# Side-chain changes at an antibody interface with an HPt domain

The starting design is an antibody Fv set against an HPt domain-containing protein from Gammaproteobacteria. Residues are numbered sequentially along each chain, not by an antibody scheme.

Target: MLNLNNLKEITDGDPELLDQLIKTFIETTREDMQELKNAVKNRQSSLVAATAHRIKGGAAIVGATQLYSMAGDMERLGINELETNYDSLLLDMQNNFTAIENLYTGFWWCI

Starting design: VH: QVQLQQSGADLVRPGASVKLSCTASGFTITGLAMHWVKQRPEQGLEWIGRIFPDDGDTKYAPKFQDKATLTADTSSNTAYLQLSSLTSEDTAVYYCGRDLRASSWGQGTTLTVSS VL: DIVMTQSQKLMSTSVGDRVSITCKASQIVTFIVAWYQQKPGQSPKPLIYLASVRNTGVPDRFTGSGSGTDFTLTINNVQSDDLADYFCLQWLEYPYTFGAGTKLELK

Modelled complex:
Amino acid sequence: MLNLNNLKEITDGDPELLDQLIKTFIETTREDMQELKNAVKNRQSSLVAATAHRIKGGAAIVGATQLYSMAGDMERLGINELETNYDSLLLDMQNNFTAIENLYTGFWWCI
Amino acid sequence: QVQLQQSGADLVRPGASVKLSCTASGFTITGLAMHWVKQRPEQGLEWIGRIFPDDGDTKYAPKFQDKATLTADTSSNTAYLQLSSLTSEDTAVYYCGRDLRASSWGQGTTLTVSS
Amino acid sequence: DIVMTQSQKLMSTSVGDRVSITCKASQIVTFIVAWYQQKPGQSPKPLIYLASVRNTGVPDRFTGSGSGTDFTLTINNVQSDDLADYFCLQWLEYPYTFGAGTKLELK
């Protein structure tokens, strides 16, 4: 779910920076997921692609490989205006992100 | 309580080498990365590189790859920046830092390279 | 290398004003951006990291915002003590790169 080896380079080995990095990832991704939901609802394909691209970038930093892959797929759907697939992929992304949020809540008090 | 104390100002001739030091107090340098930054008035701040003192792993900015060598001595809690083949372009203030977000950069070491 | 561009080199303001200092990355850096304050004769002081997180001891009138390529440091209720140079930094990928700086001076 999260890859801690990649995080050492960004965090300089600092556990407080790791905690704050993950918090910032969760907060920014929560906002972007809401923006993505609205863009999908309104069939705004260019906004779907742009928002998915931002989610993909955050997922890459923390090593959230499933979300990274789904965000890449959503970005491609947005670029190609393949609107019939938006809703099912959005649901998959929402479920994956909820699982990440729940995992982080379980880890927070241990870090 | 956390401090980085850097070596004093130095005046050197072109072609020489110099080794600048950065000694930590209030924390140990093990387990953390130590960074070095160069500052010149017209060129601004330039990241030189970083070292993980535990295993000596280093990364350098490409322009410093053949100029700078980073080392650390965990027993003395000190990081070092060695600069070789000095030229006037190496005249600058050099800072060390524990990490790039933390409050404690060292006070800086002024290096002057003059013929 | 990622270029961090601070388009305003010098800004003049008055005590009590709100000032926004911008920084633009040449490619996406997500939120892996920091801001520094440097007063004459001093080391750079970390203000903000991860685009929006204040370092310990930094007054809440300093706020950071942005993600992707466009970042802003906002100083609300500018004080005379805020006379300084302000630099952005990206640390997403090597080499880490700084903006050229924005000098804030009071009228």
């Amino acid at each position: 779910m999260l890859n801690l080896n990649n995080l050492k380079e960004i965090t300089d080995g600092d556990p407080e920076l790791l905690d704050q990095l993950i918090k910032t990832f969760i907060e920014t991704t929560r906002e972007d997921m809401q923006e993505l939901k609205n863009a999908v609802k309104n069939r705004q394909s260019s906004l779907v692609a742009a928002t998915a691209h931002r989610i993909k970038g955050g997922a890459a930093i923390v090593g959230a490989t499933q979300l990274y892959s789904m965000a890449g797929d959503m970005e491609r759907l947005g670029i190609n205006e393949l609107e019939t697939n938006y809703d099912s992929l959005l649901l998959d992304m929402q479920n994956n992100f909820t699982a990440i949020e729940n995992l982080y809540t379980g880890f927070w008090w241990c870090i | 309580q956390v401090q980085l104390q850097q070596s004093g100002a130095d005046l050197v001739r072109p072609g020489a080498s110099v080794k600048l030091s950065c000694t930590a107090s209030g924390f140990t340098i093990t387990g953390l990365a130590m960074h070095w930054v160069k500052q010149r008035p017209e060129q601004g701040l330039e990241w030189i590189g970083r070292i993980f003192p535990d295993d000596g792993d280093t990364k350098y900015a490409p322009k410093f790859q053949d100029k700078a060598t980073l080392t650390a001595d965990t027993s003395s809690n000190t990081a070092y920046l060695q600069l070789s083949s000095l030229t006037s372009e190496d005249t600058a203030v050099y800072y060390c830092g524990r990490d790039l977000r933390a409050s404690s950069w060292g006070q800086g070491t002024t290096l002057t390279v003059s013929s | 290398d990622i270029v961090m561009t601070q388009s305003q080199k010098l800004m003049s303001t008055s005590v009590g004003d709100r000032v926004s200092i911008t920084c633009k990355a040449s490619q996406i850096v997500t939120f892996i951006v920091a801001w520094y304050q440097q007063k004459p004769g001093q080391s750079p002081k970390p203000l903000i990291y991860l685009a929006s997180v204040r370092n310990t001891g930094v007054p809440d009138r300093f706020t950071g915002s942005g993600s992707g390529t466009d970042f802003t440091l906002t100083i609300n209720n500018v004080q005379s003590d805020d006379l300084a140079d302000y630099f952005c930094l990206q640390w997403l990928e090597y080499p880490y790169t700084f903006g050229a700086g924005t000098k804030l001076e009071l009228k």

The heavy chain sits over an acidic stretch of the target, comprising helical E9 and loop residues D12 and D14. The light chain lies across a largely nonpolar helical surface that includes target L17, L21, T24, F25 and I61. All structures and outcomes here are computational predictions, not measurements. Each round makes its swaps on the parent, the best design up to that point.

## 1. Heavy-chain L32Y and F52L, light-chain I32V

Heavy-chain L32 rests against target D14 and F52 against D12, while light-chain I32 contacts I61. The variant comes out far behind in the prediction and is dropped. It has no reliable modelled placement, so the loss cannot be traced to one swap.

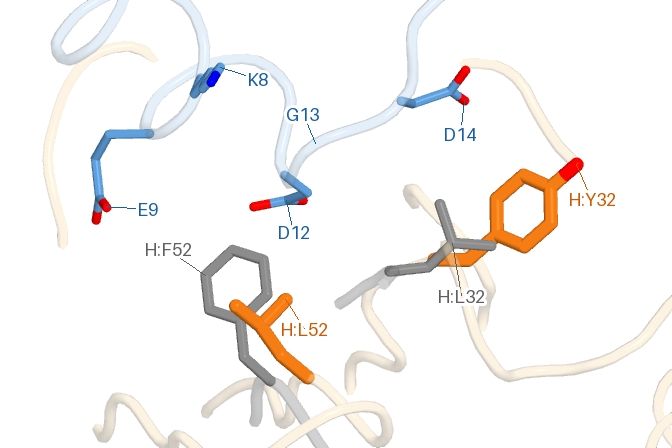
Heavy-chain L32Y and F52L near target K8, E9 and D12 to D14, with old side chains gray, new ones orange and target residues blue. Throughout, dashed lines are the polar contacts of just the one model drawn; the discussion ignores those that don't recur across predictions.

## 2. Heavy-chain G31L, light-chain F31V

Heavy-chain G31 grazes target D12 and G13, and light-chain F31 covers T24, F25 and T28. These swaps are expected to reduce affinity sharply, and the parent stays. The binding arrangement becomes uncertain. Leucine may crowd the target loop, or valine may be too short to replace the ring.

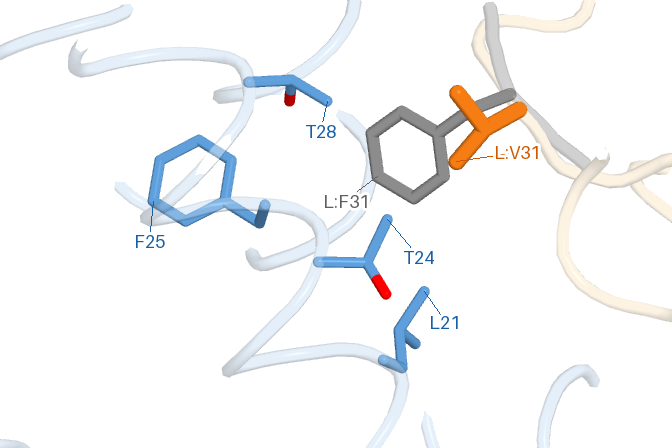
Light-chain F31V beside target L21, T24, F25 and T28.

## 3. Light-chain V53L and Y94F

Light-chain V53 touches target Q20, and Y94 hydrogen-bonds to E9. The prediction is essentially unchanged, so neither swap is kept. L53 still meets Q20 and F94 lies against E9, although light-chain L50 loses T24. The tyrosine's hydrogen bond appears dispensable.

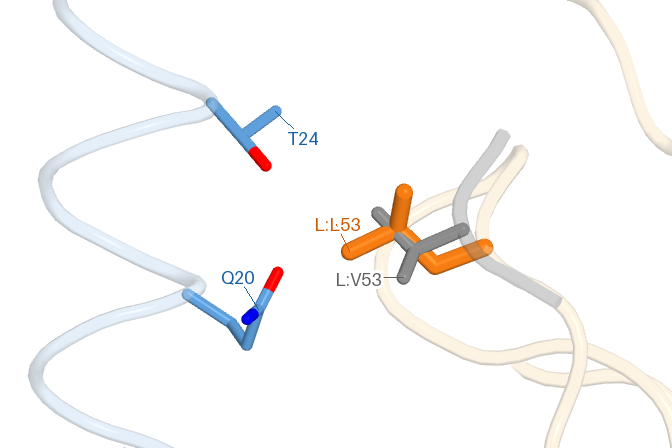
Light-chain V53L with target Q20 and T24.

## 4. Heavy-chain L32T, light-chain Y96P

Heavy-chain L32 contacts target D14, while light-chain Y96 only brushes E9 and D12. The pair comes out ahead in the prediction and becomes the parent. T32 now skims D12, and P96 makes no lasting target contact. These contacts do not explain the gain.

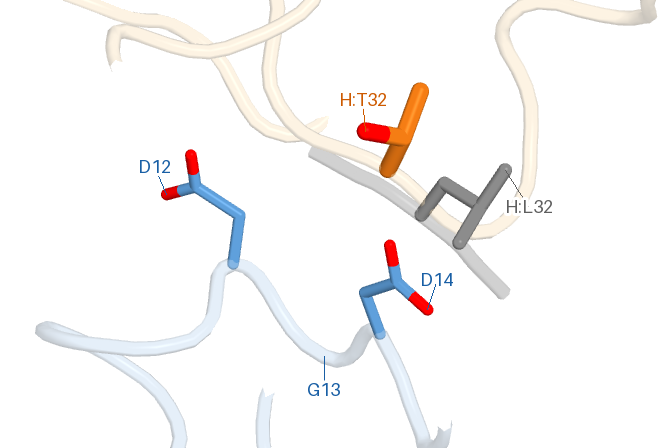
Heavy-chain L32T beside target D12, G13 and D14.

## 5. Heavy-chain G31N, light-chain L50I

Heavy-chain G31 borders target D12 and G13, and light-chain L50 lies across Q20, L21 and T24. A large drop in affinity is predicted, and both swaps are discarded. No dependable complex emerges. Position 31 may lack room for a side chain, or isoleucine's earlier branching may fit the helix poorly.

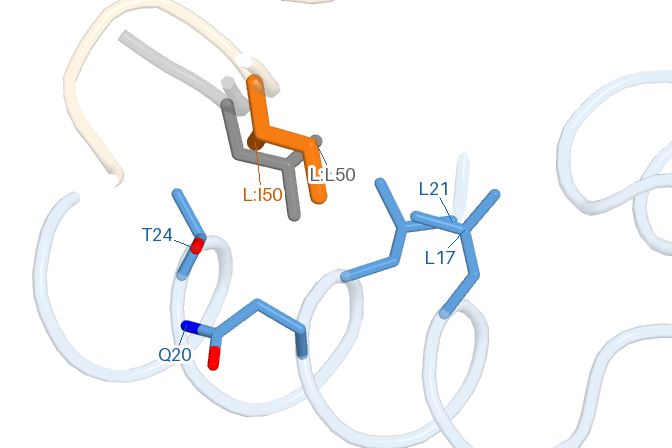
Light-chain L50I against target L17, Q20, L21 and T24.

## 6. Heavy-chain D99G, light-chain F31Y

Heavy-chain D99 sits near the like-charged target D14. Light-chain F31 contacts L21, T24, F25 and T28. Together the swaps are expected to enhance affinity, and both carry forward.

G99 just reaches D12, and Y31 keeps T24 and T28. Heavy-chain T32 gains D14, heavy-chain A33 forms a backbone hydrogen bond with D12, and light-chain L50 gains L17. Relief of charge repulsion is a plausible cause, though the tyrosine may also contribute.

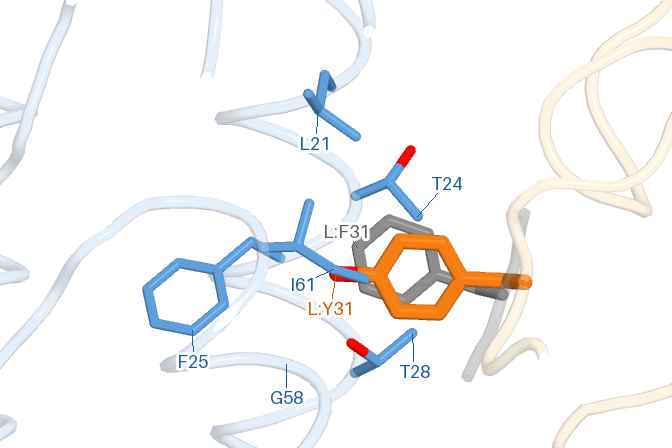
Light-chain F31Y among target L21, T24, F25, T28, G58 and I61.

## 7. Light-chain I28S and I32F

Light-chain I28 leans on target H53, and I32 contacts I10 and I61. This variant falls behind the parent in the prediction and is set aside. S28 lets go of the target. F32 adds L21, but light-chain T30 loses G57. Lost packing at H53 or displacement of CDR-L1 by the larger ring could be responsible.

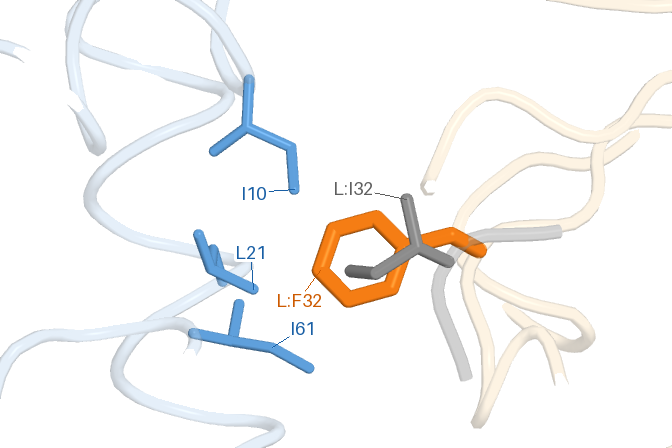
Light-chain I32F with target I10, L21 and I61.

## 8. Heavy-chain R101K, light-chain L92I

Heavy-chain R101 forms salt bridges with target D14 and E16 and touches L17. Light-chain L92 meets I61. Predicted affinity holds level, and the parent stands. K101 retains only L17, I92 keeps I61, and light-chain I28 loses H53. The salt bridges seem to add little, perhaps because water competes for these charges.

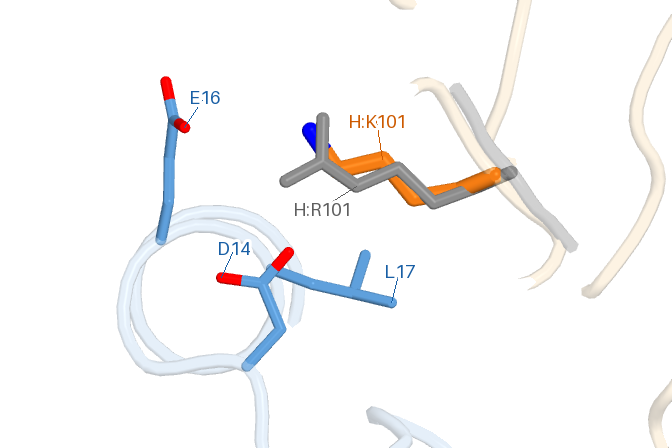
Heavy-chain R101K near target D14, E16 and L17.

## 9. Heavy-chain T32L and R101S

Heavy-chain T32 lies against target D14, and R101 engages D14, E16 and L17. The result is about even with the parent in the prediction, and is not retained. L32 keeps D14, while S101 only grazes L17. Position 101 apparently needs neither length nor charge.

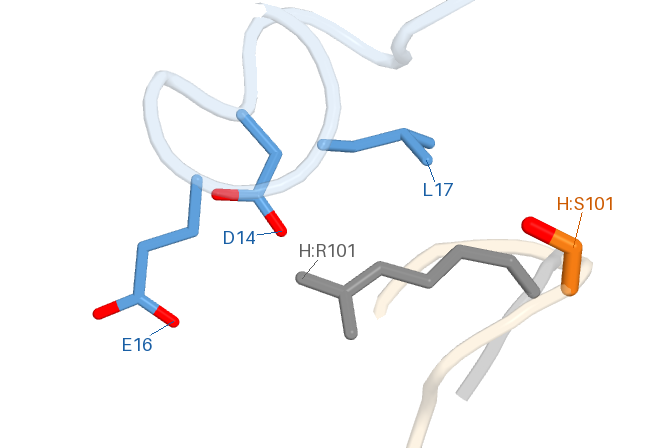
Heavy-chain R101S near target D14, E16 and L17.

## 10. Heavy-chain F52N, light-chain Y31L

Heavy-chain F52 rests on target K8 and D12, and light-chain Y31 on T24 and T28. The prediction puts this variant far behind, leaving the parent in place. Its position on the target is unresolved. Each swap removes a broad aromatic surface, and either loss could account for the result.

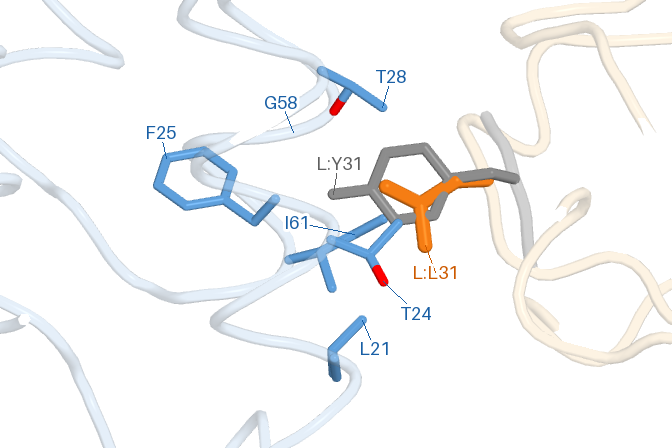
Light-chain Y31L among target L21, T24, F25, T28, G58 and I61.

## 11. Heavy-chain T32D, light-chain Y31T

Heavy-chain T32 adjoins target D14, and light-chain Y31 spans T24 and T28. Affinity is expected to fall steeply, so the swaps are dropped. No trustworthy arrangement is obtained. Aspartate may repel the acidic loop, and threonine is the third nonaromatic residue at light-chain 31 to accompany a large loss, though always with another swap.

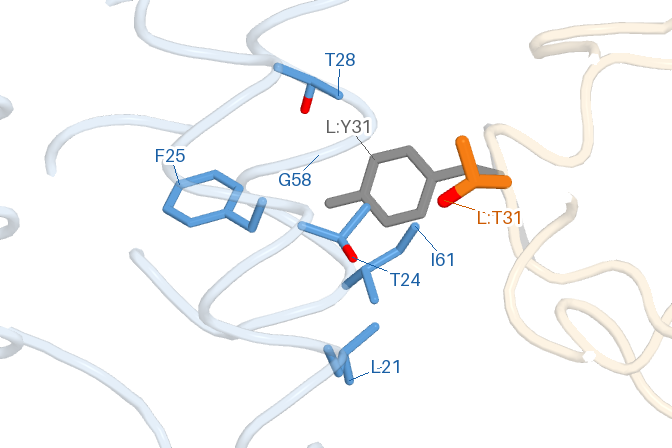
Light-chain Y31T among target L21, T24, F25, T28, G58 and I61.

## 12. Heavy-chain R101S, light-chain V53I

Heavy-chain R101 pairs with target D14 and E16 and contacts L17, while light-chain V53 meets Q20. Little changes in the prediction, and the parent remains. S101 skims D12 and L17, and I53 keeps Q20. Both positions look tolerant, in agreement with rounds 3, 8 and 9.

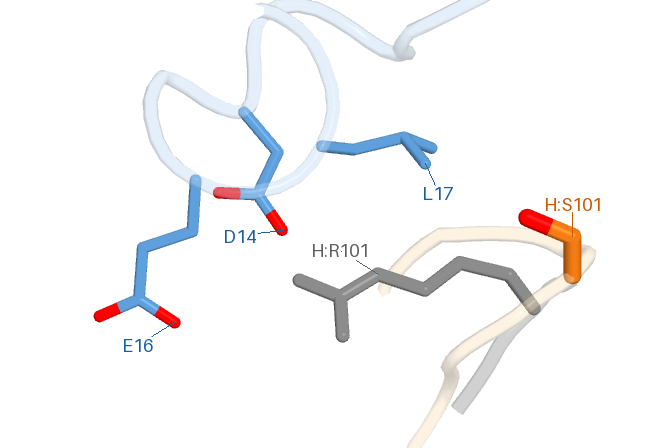
Heavy-chain R101S alongside target D14, E16 and L17.

## 13. Heavy-chain T32L, light-chain S52A and P96Y

Heavy-chain T32 touches target D14, whereas light-chain S52 and P96 have no persistent contact. The variant ties with the parent in the prediction and is not adopted. L32 keeps D14, A52 stays clear, Y96 brushes E9, and heavy-chain R101 adds packing against E16. Both round 4 swaps are reversed without evident cost, so their benefit may depend on the surrounding sequence.

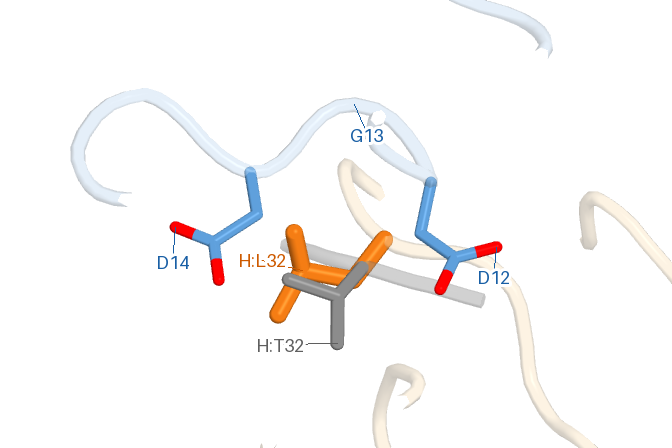
Heavy-chain T32L beside target D12, G13 and D14.

## 14. Heavy-chain R50K and G99L, light-chain Y94L

Heavy-chain R50 forms a salt bridge with target E9, and G99 lightly touches D12. Light-chain Y94 no longer contacts the target steadily in this parent. The combination is expected to enhance affinity and becomes the parent.

K50 bridges both E9 and D12 and hydrogen-bonds to the E9 backbone, while L99 and L94 make no steady contact. In the heavy chain, D55 gains a salt bridge with target K8, and L100 takes up L17 but gives up a backbone hydrogen bond to D12. Heavy-chain T32 loses D14, and R101 loses L17. Lysine's compact charged tip may fit better between the carboxylates, but its effect is not isolated.

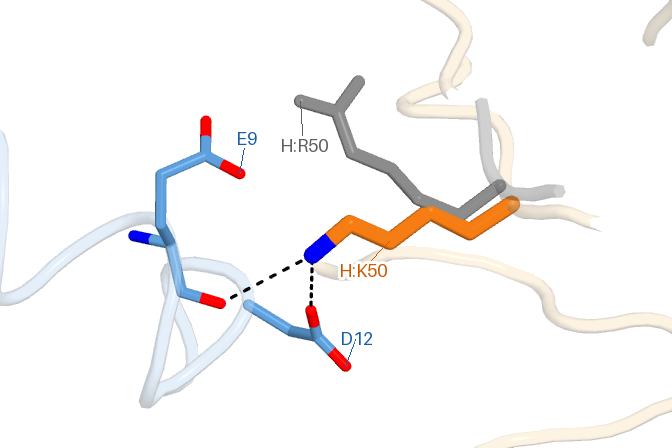
Heavy-chain R50K with target E9 and D12.

## 15. Light-chain T30D and V53I

Light-chain T30 lies against target G57 and I61, and V53 against Q20. The pair comes out behind in the prediction and is discarded. Both new residues keep those partners, but light-chain L50 loses T24. Since V53I appeared tolerated in round 12, the likelier cost is placing a carboxylate against a nonpolar patch.

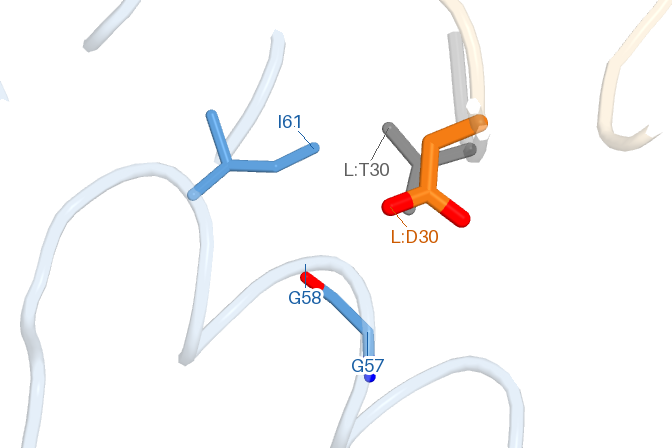
Light-chain T30D beside target G57, G58 and I61.

## 16. Heavy-chain F52N and R101A

Heavy-chain F52 covers target K8 and D12, and R101 bridges D14 and E16. These swaps are expected to reduce affinity greatly, and neither is kept. Both new residues lose steady contact, and the salt bridge from heavy-chain D55 to target K8 disappears. Serine was tolerated at 101 in an earlier parent, so removal of the F52 ring is the more probable cause.

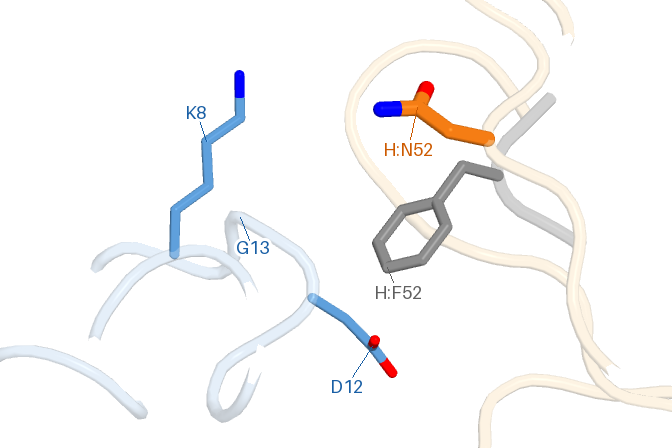
Heavy-chain F52N near target K8, D12 and G13.

## The final design and the target's preferences

The best design comes from round 14. It carries heavy-chain L32T, R50K and D99L with light-chain F31Y, Y94L and Y96P. It comes out far ahead of the start in the prediction, with a confidently modelled interface.

Final design: VH: QVQLQQSGADLVRPGASVKLSCTASGFTITGTAMHWVKQRPEQGLEWIGKIFPDDGDTKYAPKFQDKATLTADTSSNTAYLQLSSLTSEDTAVYYCGRLLRASSWGQGTTLTVSS VL: DIVMTQSQKLMSTSVGDRVSITCKASQIVTYIVAWYQQKPGQSPKPLIYLASVRNTGVPDRFTGSGSGTDFTLTINNVQSDDLADYFCLQWLELPPTFGAGTKLELK

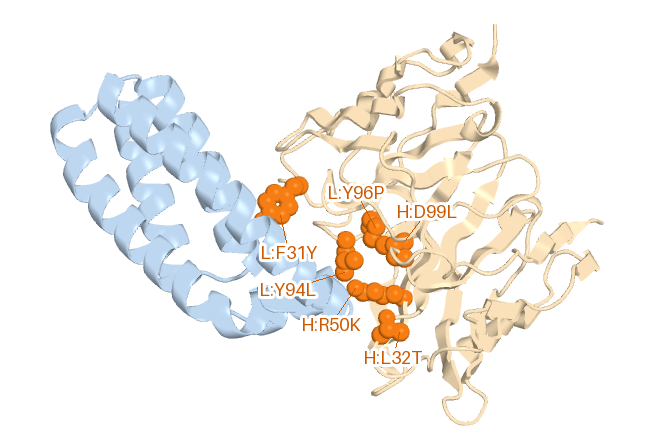
The final complex, with the target pale blue, the binder pale orange and side chains that differ from the start as orange spheres.

At the target's acidic stretch, the predictions favor positive charge and hydrogen-bond donors around E9 and D12, supplied by heavy-chain K50, K59 and H35. They also favor an aromatic ring at heavy-chain 52 over K8 and D12, with heavy-chain D55 pairing with K8. Heavy-chain 101 and light-chain 53 appear more permissive.

On the helical surface, they favor phenylalanine or tyrosine at light-chain 31, against T24 and T28. Uncharged packing surrounds it: light-chain L50 at L21, I28 at H53, and T30, I32 and L92 at I61, with light-chain W91 engaging I10.

Because swaps were always made in combination, individual assignments remain inferences. The predictions argue against removing either the heavy-chain 52 or light-chain 31 ring, and more tentatively against enlarging heavy-chain G31. They also disfavor aspartate near the acidic loop (heavy-chain 32 and 99) or against the nonpolar patch (light-chain 30).